# Antibody variants against the protein O27280

The target is the protein with UniProt accession O27280, or possibly one domain of it: MDSMNVPEVLEIKRIVEESESVKTFIFSWDFRREVRPGQFVMVWDFRDEKPMSVSLIDPVRSEIGISIRRVGEFTDRVHGLSEGDLLGIRGPYGRGFELMGRDILLVGGGIGMAPLAALADEATARGMRVDALVAARTADELLFLDRLEAAGVNISTCTDDGSCGFKGFAHERLLTLEENHDMAAVCGPEPMMFQVMRILDERDVPAQLSLERYMKCAVGICGQCCLDDTGFRVCAEGPVFWSQELSRVREFGRYRRDPAGRRVPW

The starting antibody Fv, with VH and VL each numbered sequentially, is: VH: QVQLVQSGAEVKKPGSSVKVSCKASGGTFSTTGISWVRQAPGQGLEWMGRIIPRIGNAWYAQKFQGRVTITADKSTSTAYMELSSLRSEDTAVYYCARDDQYNGNFDPWGQGTAVTVSS VL: DIQMTQSPSSLSASVGDRVTITCRASQSINNYLSWYQQKPGKAPKLLIYAASSLQSGVPSRFSGSGSGTDFTLTITSLQPEDFATYYCQQSEYDPRTFGQGTKVEIK

Co-folded model of the target and the binder:
């Protein structure tokens, strides 16, 4: 996969305004480089390089979409770009989601819905029944609702402030939902994922969770993306893990590490 | 299901302005675009412009640039289209429609607002 | 601007007939093409998006095909409620543009 380790310079074909803080950047893509939901790419703005989840995989149009939340200097610069501007893309990297059975539950918080939107497209294309619980702090931060509806996904929403759907946290809403799924896919704030994982484990629903960690090389060499306790490299063994893999990781859901490696609370 | 309800018919004199409202109900207003499309009597459909209410940005067809202003008020879930310097050829039914940013189709449409420009 | 040319401009047909309407774009629009039905005095109604995807609630007798520049709407067994004007619309490029329309009339 030597060509995957060198950024390809691509033109931004289209920008979709998902929210005030989230944009989807769409590129032409040669699908000889296969892309799976849950994999990530490294986005290079000719100064810095950051991992981003693929949110749209469209072989018919020969397009991919990468959803980026404005959270700092790099993403501010990328959000300032226009259609026709250039970005470097290398990848895809990592282990994607595996689909099983006929009924899937998606649980997404904030930008964590991005890889789940790509998974929803694949699941519906296979004829699966897809239920999605979409969570955010406020209604204005709920992502991909119209896209999921158009794909035939059964949507439940929750917001911390009650401005849309259930007022409360994703795991609280989950307790009120149907329990009969063949699998679940979860992505969002790690405390949310931990609480959701506990409920799904009690229900005996096989769950895959997508983790975020600091990345540098994206190919498993530098060790910057390692999980405590197990040494799993998020960029190589993940970012998607089964819940049983994460049950051995005491770090998960309890604390995080800053770029200097210091333990900080969630 | 999202519904779009437009303001009522108007009769206007040449040189004046018209402002048509489009109120959304039964869904999220701010996550998609709202486009404006007009249809003169016995004629086809003509796109005028769009707005994305969540960010407030609007885009206009060049034919209408300088005469049309499209705005949105998120607190009332209402979009507006104002067309100035009216001429008799601006007599048409004006539609708003929800604009899908990914596919670019229009669904649903408002019921339409008839605007007649006559002296 | 992308010009969209429909053919024919009008046609007469009987209930049960197969009707085919074509739409040609002045340059490639991938599959960014939608079809609408409009009855007199009513707003247009979305039938097909992405060239071939059937909108929810639209009867299966409607189908769309094509990519690039040439597109087709087919009604396999015309019903009384299908007598209307049909429009194609491209969305690959701004400004969004419509075909001139095809009126389907009862014979």
């Amino acid at each position: 996969m030597d060509s995957m380790n060198v950024p390809e310079v691509l033109e931004i074909k289209r920008i979709v305004e998902e929210s005030e803080s989230v944009k989807t950047f769409i590129f032409s893509w040669d699908f000889r480089r296969e892309v799976r939901p849950g994999q990530f790419v490294m986005v290079w703005d000719f100064r810095d390089e950051k991992p981003m989840s693929v949110s749209l995989i469209d072989p018919v149009r020969s397009e991919i979409g990468i959803s980026i939340r404005r959270v700092g200097e790099f993403t501010d610069r990328v959000h300032g770009l226009s259609e026709g501007d250039l970005l470097g893309i290398r990848g895809p990297y990592g282990r994607g989601f595996e689909l099983m059975g006929r009924d899937i539950l998606l649980v997404g918080g904030g930008i964590g819905m991005a890889p789940l939107a790509a998974l929803a497209d694949e699941a519906t294309a296979r004829g699966m029944r897809v239920d999605a619980l979409v969570a955010a702090r406020t209604a204005d931060e709920l992502l991909f609702l119209d896209r999921l509806e158009a794909a035939g996904v059964n949507i439940s929403t929750c917001t911390d402030d009650g401005s849309c759907g259930f007022k409360g946290f994703a795991h609280e809403r989950l307790l009120t939902l149907e329990e009969n799924h063949d699998m679940a896919a979860v992505c969002g704030p790690e405390p949310m994922m931990f609480q959701v994982m506990r409920i799904l484990d009690e229900r005996d629903v096989p769950a895959q969770l997508s983790l975020e960690r600091y990345m540098k090389c994206a190919v498993g060499i530098c060790g910057q993306c390692c999980l405590d306790d197990t040494g799993f490299r998020v960029c190589a063994e993940g970012p998607v893990f089964w819940s049983q893999e994460l049950s051995r990781v005491r770090e998960f859901g309890r604390y995080r590490r800053d770029p200097a490696g210091r333990r900080v609370p969630w | 299901q999202v519904q779009l309800v437009q303001s009522g018919a108007e009769v206007k004199k040449p040189g004046s302005s018209v402002k048509v409202s489009c109120k959304a109900s039964g869904g999220t207003f701010s996550t998609t675009g709202i486009s404006w499309v007009r249809q003169a009597p016995g004629q086809g459909l003509e796109w005028m412009g769009r707005i994305i209410p969540r960010i407030g940005n609007a885009w206009y067809a060049q034919k209408f640039q300088g005469r049309v202003t499209i705005t949105a008020d998120k607190s009332t879930s209402t979009a507006y289209m104002e067309l100035s310097s009216l001429r008799s050829e601006d007599t048409a039914v004006y539609y708003c429609a929800r604009d899908d940013q990914y596919n670019g189709n229009f669904d649903p449409w408002g019921q339409g607002t008839a605007v007649t420009v006559s002296s | 601007d992308i010009q969209m040319t429909q053919s024919p401009s009008s046609l007469s047909a009987s209930v049960g007939d197969r009707v085919t309407i074509t739409c040609r774009a002045s340059q490639s629009i991938n599959n960014y093409l939608s079809w609408y039905q409009q009855k007199p005095g009513k707003a247009p109604k979305l039938l097909i998006y992405a060239a071939s995807s059937l909108q929810s609630g639209v009867p299966s007798r409607f189908s769309g095909s094509g990519s690039g520049t040439d597109f087709t709407l087919t009604i396999t067994s015309l019903q009384p409620e299908d007598f209307a004007t049909y429009y194609c619309q491209q969305s690959e490029y701004d400004p969004r543009t419509f075909g001139q329309g095809t009126k389907v009339e009862i014979k």

None of these antibodies has been made or assayed, so every structure and every effect on binding is a prediction.

## 1. VH N103L and VL S91V

Swapping VH N103L in CDR-H3 and VL S91V in CDR-L3 is predicted to be very harmful. VH N103 hydrogen-bonds to target R61, whereas leucine has no polar side-chain group and only grazes it. VL N30 loses its hold on the same arginine. VL V91 gains a backbone hydrogen bond to target R14, which the serine scarcely reaches. The looser grip on target R61 is a plausible cause, though the swaps cannot be judged separately. Neither is kept.

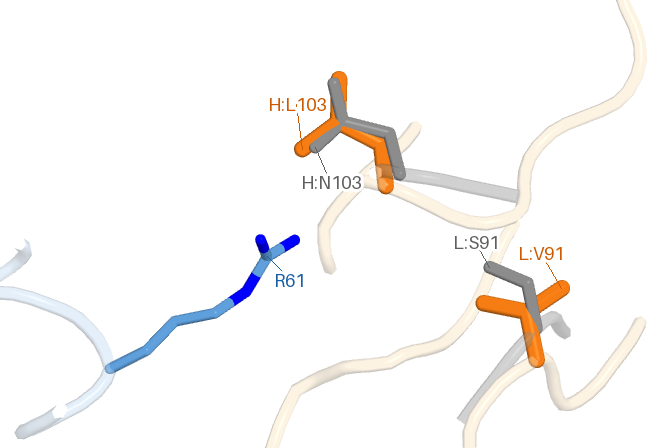
VH N103L and VL S91V are shown with target R61, with old side chains in gray, new ones in orange and the target in blue. Dashes in these pictures mark polar contacts in a single prediction; the text goes by what most predictions agree on, which may be fewer bonds.

## 2. VH N103E and VL N30W

With VH N103E and the CDR-L1 swap VL N30W, the mutant is expected to be a far weaker binder than the start. Both asparagines hydrogen-bond to target R61, VL N30 to its backbone. Glutamate might seem a natural partner for arginine, but the mutant cannot be placed reliably on the target, so there are no new contacts to interpret. The start remains the best design so far.

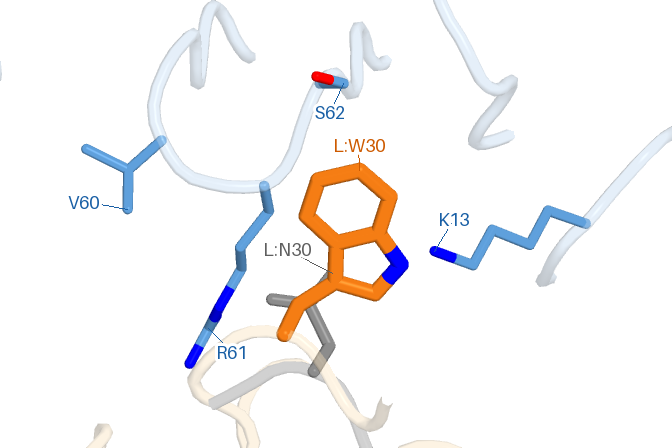
VL N30W is shown with target K13, V60, R61 and S62.

## 3. VH T32Y and VH N103Q

The pairing of VH T32Y in CDR-H1 with VH N103Q is predicted to be helpful. Glutamine retains the amide and the hydrogen bond to target R61. The tyrosine only brushes target D146, against which the threonine packs. Elsewhere, VL Y32 settles against target E63, while VL E92 comes close to that like charge. These contacts do not clearly explain the gain, but both swaps enter the best design so far.

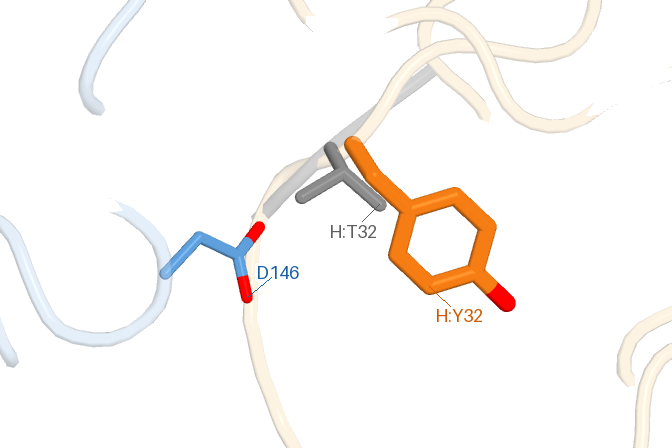
VH T32Y is shown with target D146.

## 4. VH N57Y

On its own, VH N57Y in CDR-H2 is predicted to be highly damaging. The asparagine lies just within reach of target E17, and the tyrosine finds no lasting partner. VH I55 comes away from target E17, and framework residue VH K74 loses its salt bridge to target D140, while new contacts appear at target E20 and V60. The ring may be accommodated only by shifting the antibody. The swap is dropped.

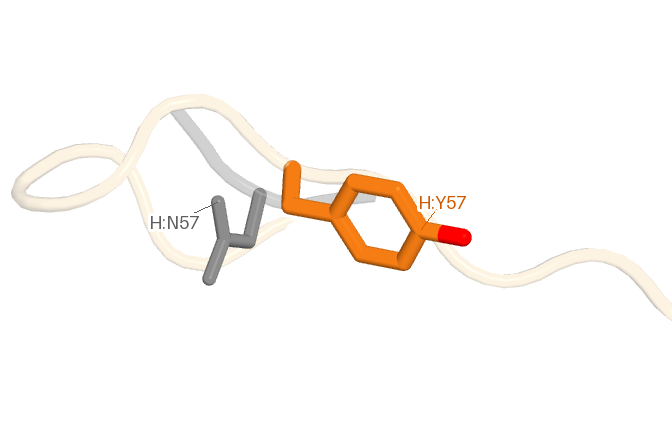
VH N57Y is shown with the old binder laid onto the new pose and no target residue near enough to draw.

## 5. VH N57H

Histidine at the same position, VH N57H, is predicted to be harmless, ranking about level with the best design so far. It turns a glancing contact with target E17 into packing and a hydrogen bond, and VH F29 picks up target L145, E149 and I155. However, VH Q101 and Y102 lose packing against target E17 and E18, respectively. Gains and losses may cancel, and the asparagine stays.

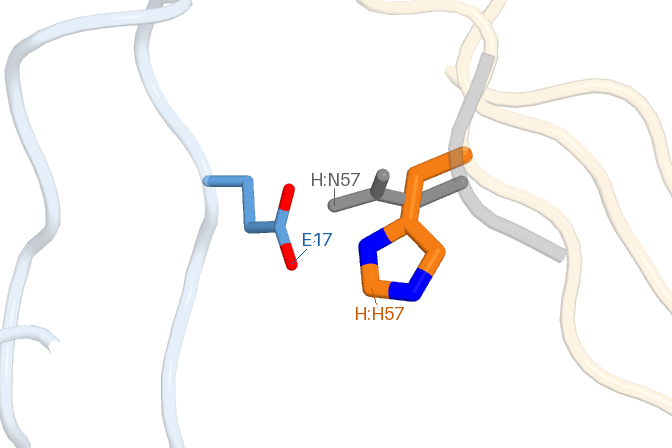
VH N57H is shown with target E17.

## 6. VH Y32T and VL Y32H

This mutant combines the reversion VH Y32T with VL Y32H in CDR-L1, and it is expected to be a much weaker binder. The VH tyrosine makes only light contact with target D146, but the VL tyrosine rests against target R61 and E63 and hydrogen-bonds to the latter. A shorter histidine might not span that site. With no trustworthy model of the mutant complex, this remains a guess, and both tyrosines stay.

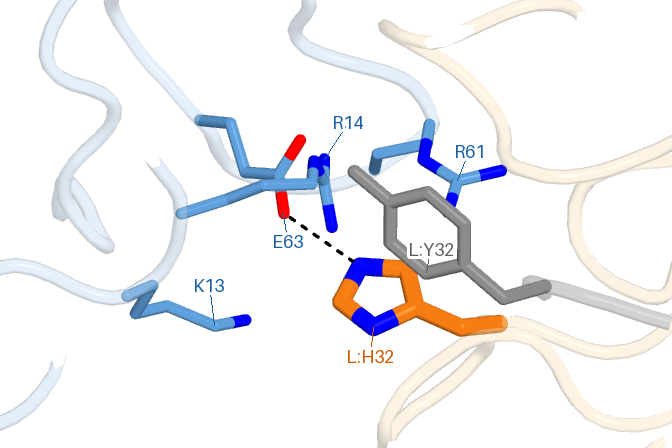
VL Y32H is shown with target K13, R14, R61 and E63.

## 7. VH Y32T and VL E92H

Taken together, VH Y32T and the CDR-L3 swap VL E92H are predicted to be severely damaging. Although VL E92 sits near the negative target E63, it forms salt bridges with target K13 and R14, which histidine cannot reproduce. That loss could matter more than relief of the repulsion. The mutant's binding mode is uncertain, however, and the VH reversion beside target D146 may contribute. Neither swap is retained.

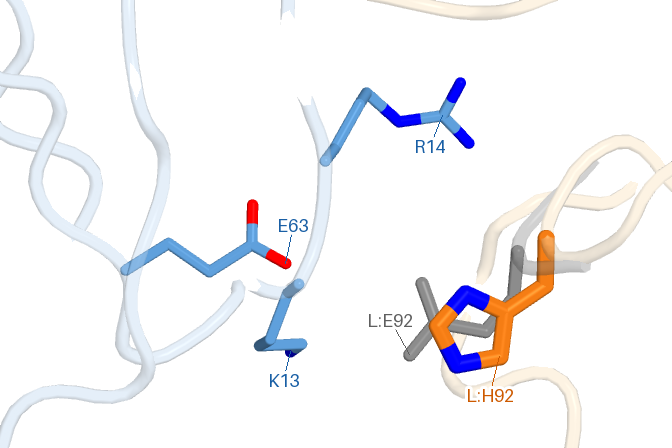
VL E92H is shown with target K13, R14 and E63.

## 8. VH N57R

The single swap VH N57R is predicted to be advantageous. Where asparagine hardly reaches target E17, arginine forms a salt bridge, at the cost of approaching the positive target K23. Since tyrosine fares badly here and histidine's hydrogen bond brings no net gain, the likely benefit is a full positive charge on a long, flexible side chain. This mutant becomes the best design so far.

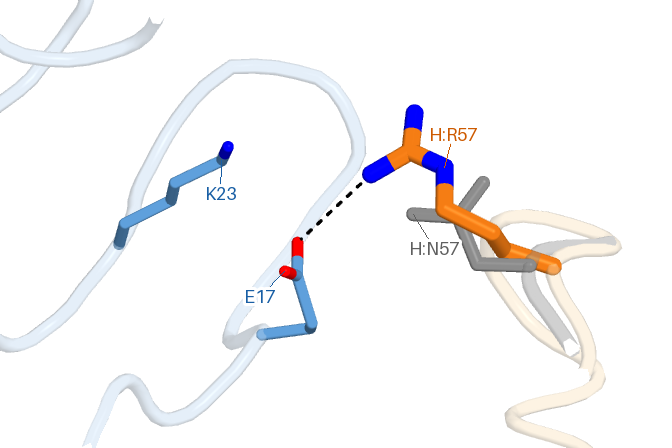
VH N57R is shown with target E17 and K23.

## 9. VH Y32H, VH I55K and VH W59M

Combining VH Y32H with the CDR-H2 swaps VH I55K and W59M is predicted to be harmful. In the best design so far, VH Y32 now packs against target D146 and shares backbone hydrogen bonds with it. Histidine also packs and hydrogen-bonds there. VH K55 keeps the isoleucine's contact with target E17 but loses target S19, and VH M59 gives up the tryptophan's packing on target E17.

Nearby, VH R54 trades contacts with target E18 and D140 for a salt bridge to target E20. At target D146, a VH T31 hydrogen bond gives way to a VH R98 salt bridge. Thinner CDR-H2 packing may explain the decline, and all three swaps are set aside.

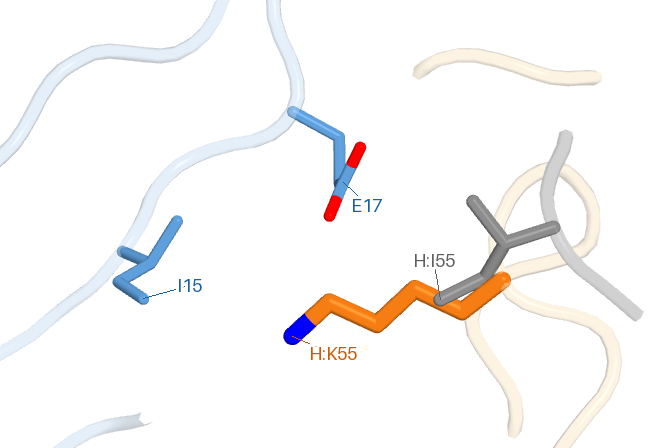
VH I55K is shown with target I15 and E17, with the old binder laid onto the new pose.

## 10. VH W59N and VL N31Y

The mutant carrying VH W59N and the CDR-L1 swap VL N31Y is expected to be a weaker binder. VH N59 has no stable partner, although VH R57 takes up packing on target E17 as the tryptophan leaves. VL Y31 lies against target V60 and R61, but hydrogen-bonds to that arginine through its backbone in place of the asparagine's amide. Either change could be responsible, and neither goes forward.

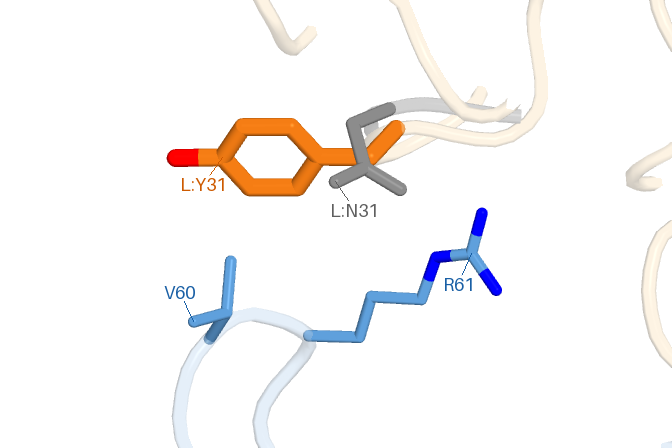
VL N31Y is shown with target V60 and R61.

## 11. VH W59R, VL N30L and VL S91W

As a set, VH W59R, VL N30L and VL S91W are predicted to be very harmful. VH R59 exchanges packing on target E17 for a salt bridge to target E83, and VL W91 keeps the serine's backbone hydrogen bond to target R14. VL L30, however, abandons target R61 and merely skims target K13 and S28. VL Y32 picks up target K13, while VH contacts with target E17, S19 and D146 are lost. Changes this widespread suggest a shifted pose, and the set is discarded.

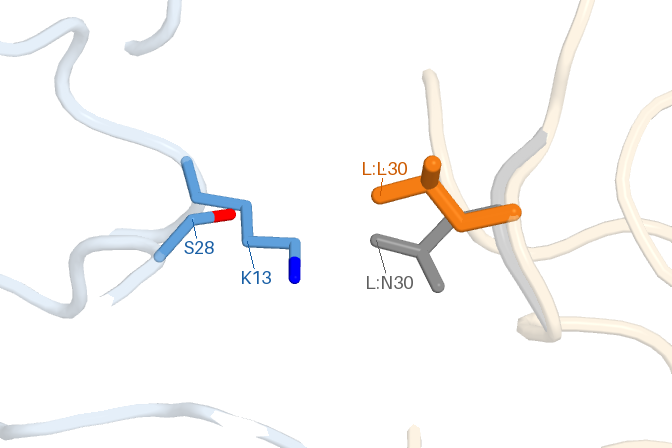
VL N30L is shown with target K13 and S28, with the old binder laid onto the new pose.

## 12. VH S30R, VH I55T and VH W59K

With VH S30R in CDR-H1 alongside VH I55T and W59K, the antibody is expected to be a stronger binder. The serine has no consistent partner, whereas arginine packs on target D146 and forms salt bridges with it and target E149. VH T55 loses target S19 but adds a hydrogen bond to its packing on target E17. VH K59 leaves that glutamate for a salt bridge with target E83, and VH Y32 loses a backbone hydrogen bond to target D146.

A better match to this acidic surface is the likely explanation, though no single swap can take the credit. A bridge to target E83 also appears in mutant 11, so it cannot guarantee a gain. All three swaps join the best design so far.

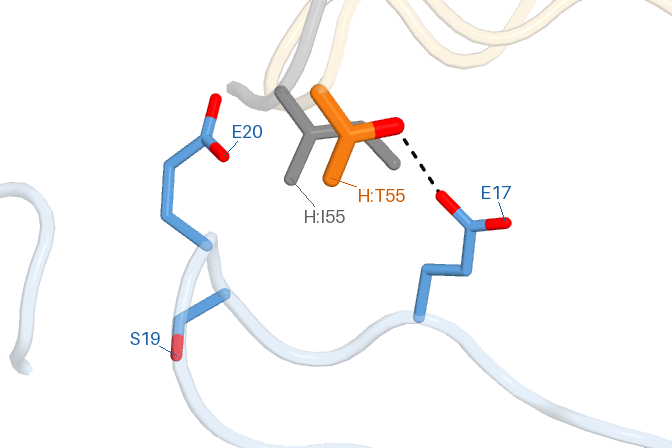
VH I55T is shown with target E17, S19 and E20.

## 13. VH R54V and VL N30W

VH R54V in CDR-H2, together with VL N30W, is predicted to be tolerated, with no clear change. Valine keeps the packing on target S19 but loses target D140 and the hydrogen bond to the target E18 backbone. Tryptophan gives up the bond to the target R61 backbone and lies against target R61 and S62. VH K74 also loses its bridge to target D140, and VL S91 its bond to target R14. The contacts do not readily explain why these losses cost so little.

Tolerance of VL W30 casts suspicion on VH N103E in mutant 2, although the backgrounds differ. The best design so far is unchanged.

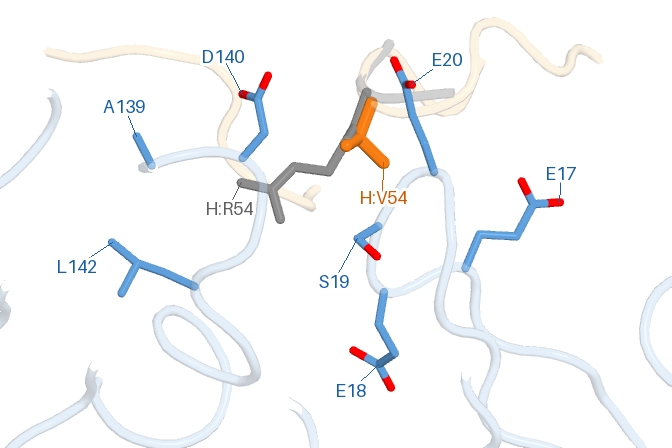
VH R54V is shown with target E17, E18, S19, E20, A139, D140 and L142.

## 14. VH I52N, VH T55R and VL N30D

The CDR-H2 swaps VH I52N and T55R, combined with VL N30D, are predicted to be strongly damaging. They replace an isoleucine at the edge of target E17, a threonine hydrogen-bonded to that glutamate, and an asparagine holding the target R61 backbone. The new charges look complementary on paper, but no dependable pose emerges, so the cause is unresolved. None of the swaps is kept.

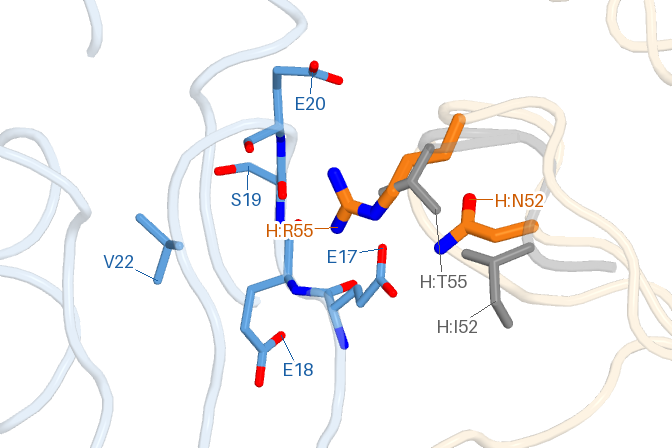
VH T55R and I52N are shown with target E17, E18, S19, E20 and V22.

## The best design and what the target favors

Mutant 12 ranks highest in the series and is expected to be a far stronger binder than the start, with a confidently modelled interface. It carries VH S30R, T32Y, I55T, N57R, W59K and N103Q, with VL unchanged.

Its sequence is: VH: QVQLVQSGAEVKKPGSSVKVSCKASGGTFRTYGISWVRQAPGQGLEWMGRIIPRTGRAKYAQKFQGRVTITADKSTSTAYMELSSLRSEDTAVYYCARDDQYQGNFDPWGQGTAVTVSS VL: DIQMTQSPSSLSASVGDRVTITCRASQSINNYLSWYQQKPGKAPKLLIYAASSLQSGVPSRFSGSGSGTDFTLTITSLQPEDFATYYCQQSEYDPRTFGQGTKVEIK

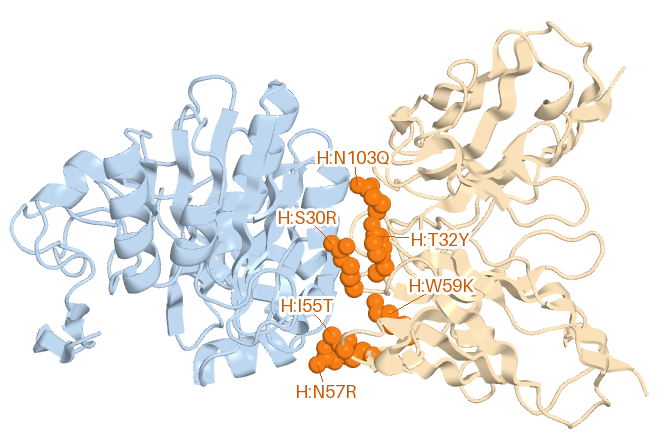
The whole final complex is shown with the target in pale blue, the binder in pale orange and the side chains that differ from the start as orange spheres.

The predictions favor long, positive VH side chains facing the target's acids. The clearest case is VH R57 at target E17, which is assessed alone. VH R30 at target D146 and E149, VH K59 at target E83 and the small, polar VH T55 at target E17 are supported as a group.

In CDR-H3, the models retain VH Q101 against target V16 and E17, and the aromatic VH Y102 against target V16, I26, L56 and R147, though neither is varied. They favor an amide at VH 103 to hydrogen-bond with target R61, with glutamine supported jointly with VH Y32 at target D146. On the VL side, the preferred arrangement has VL N30, N31 and Y32 around target R61, that tyrosine bonded to target E63, a small serine at VL 91, and the acidic VL E92 beside target K13.

The predictions argue against tyrosine at VH 57. Less directly, because these swaps come in combinations, they disfavor leucine or glutamate at VH 103, histidine at VL 32 or 92, and lysine or arginine at VH 55. Positive charge appears to pay where it can reach a carboxylate while leaving the rest of the interface in place.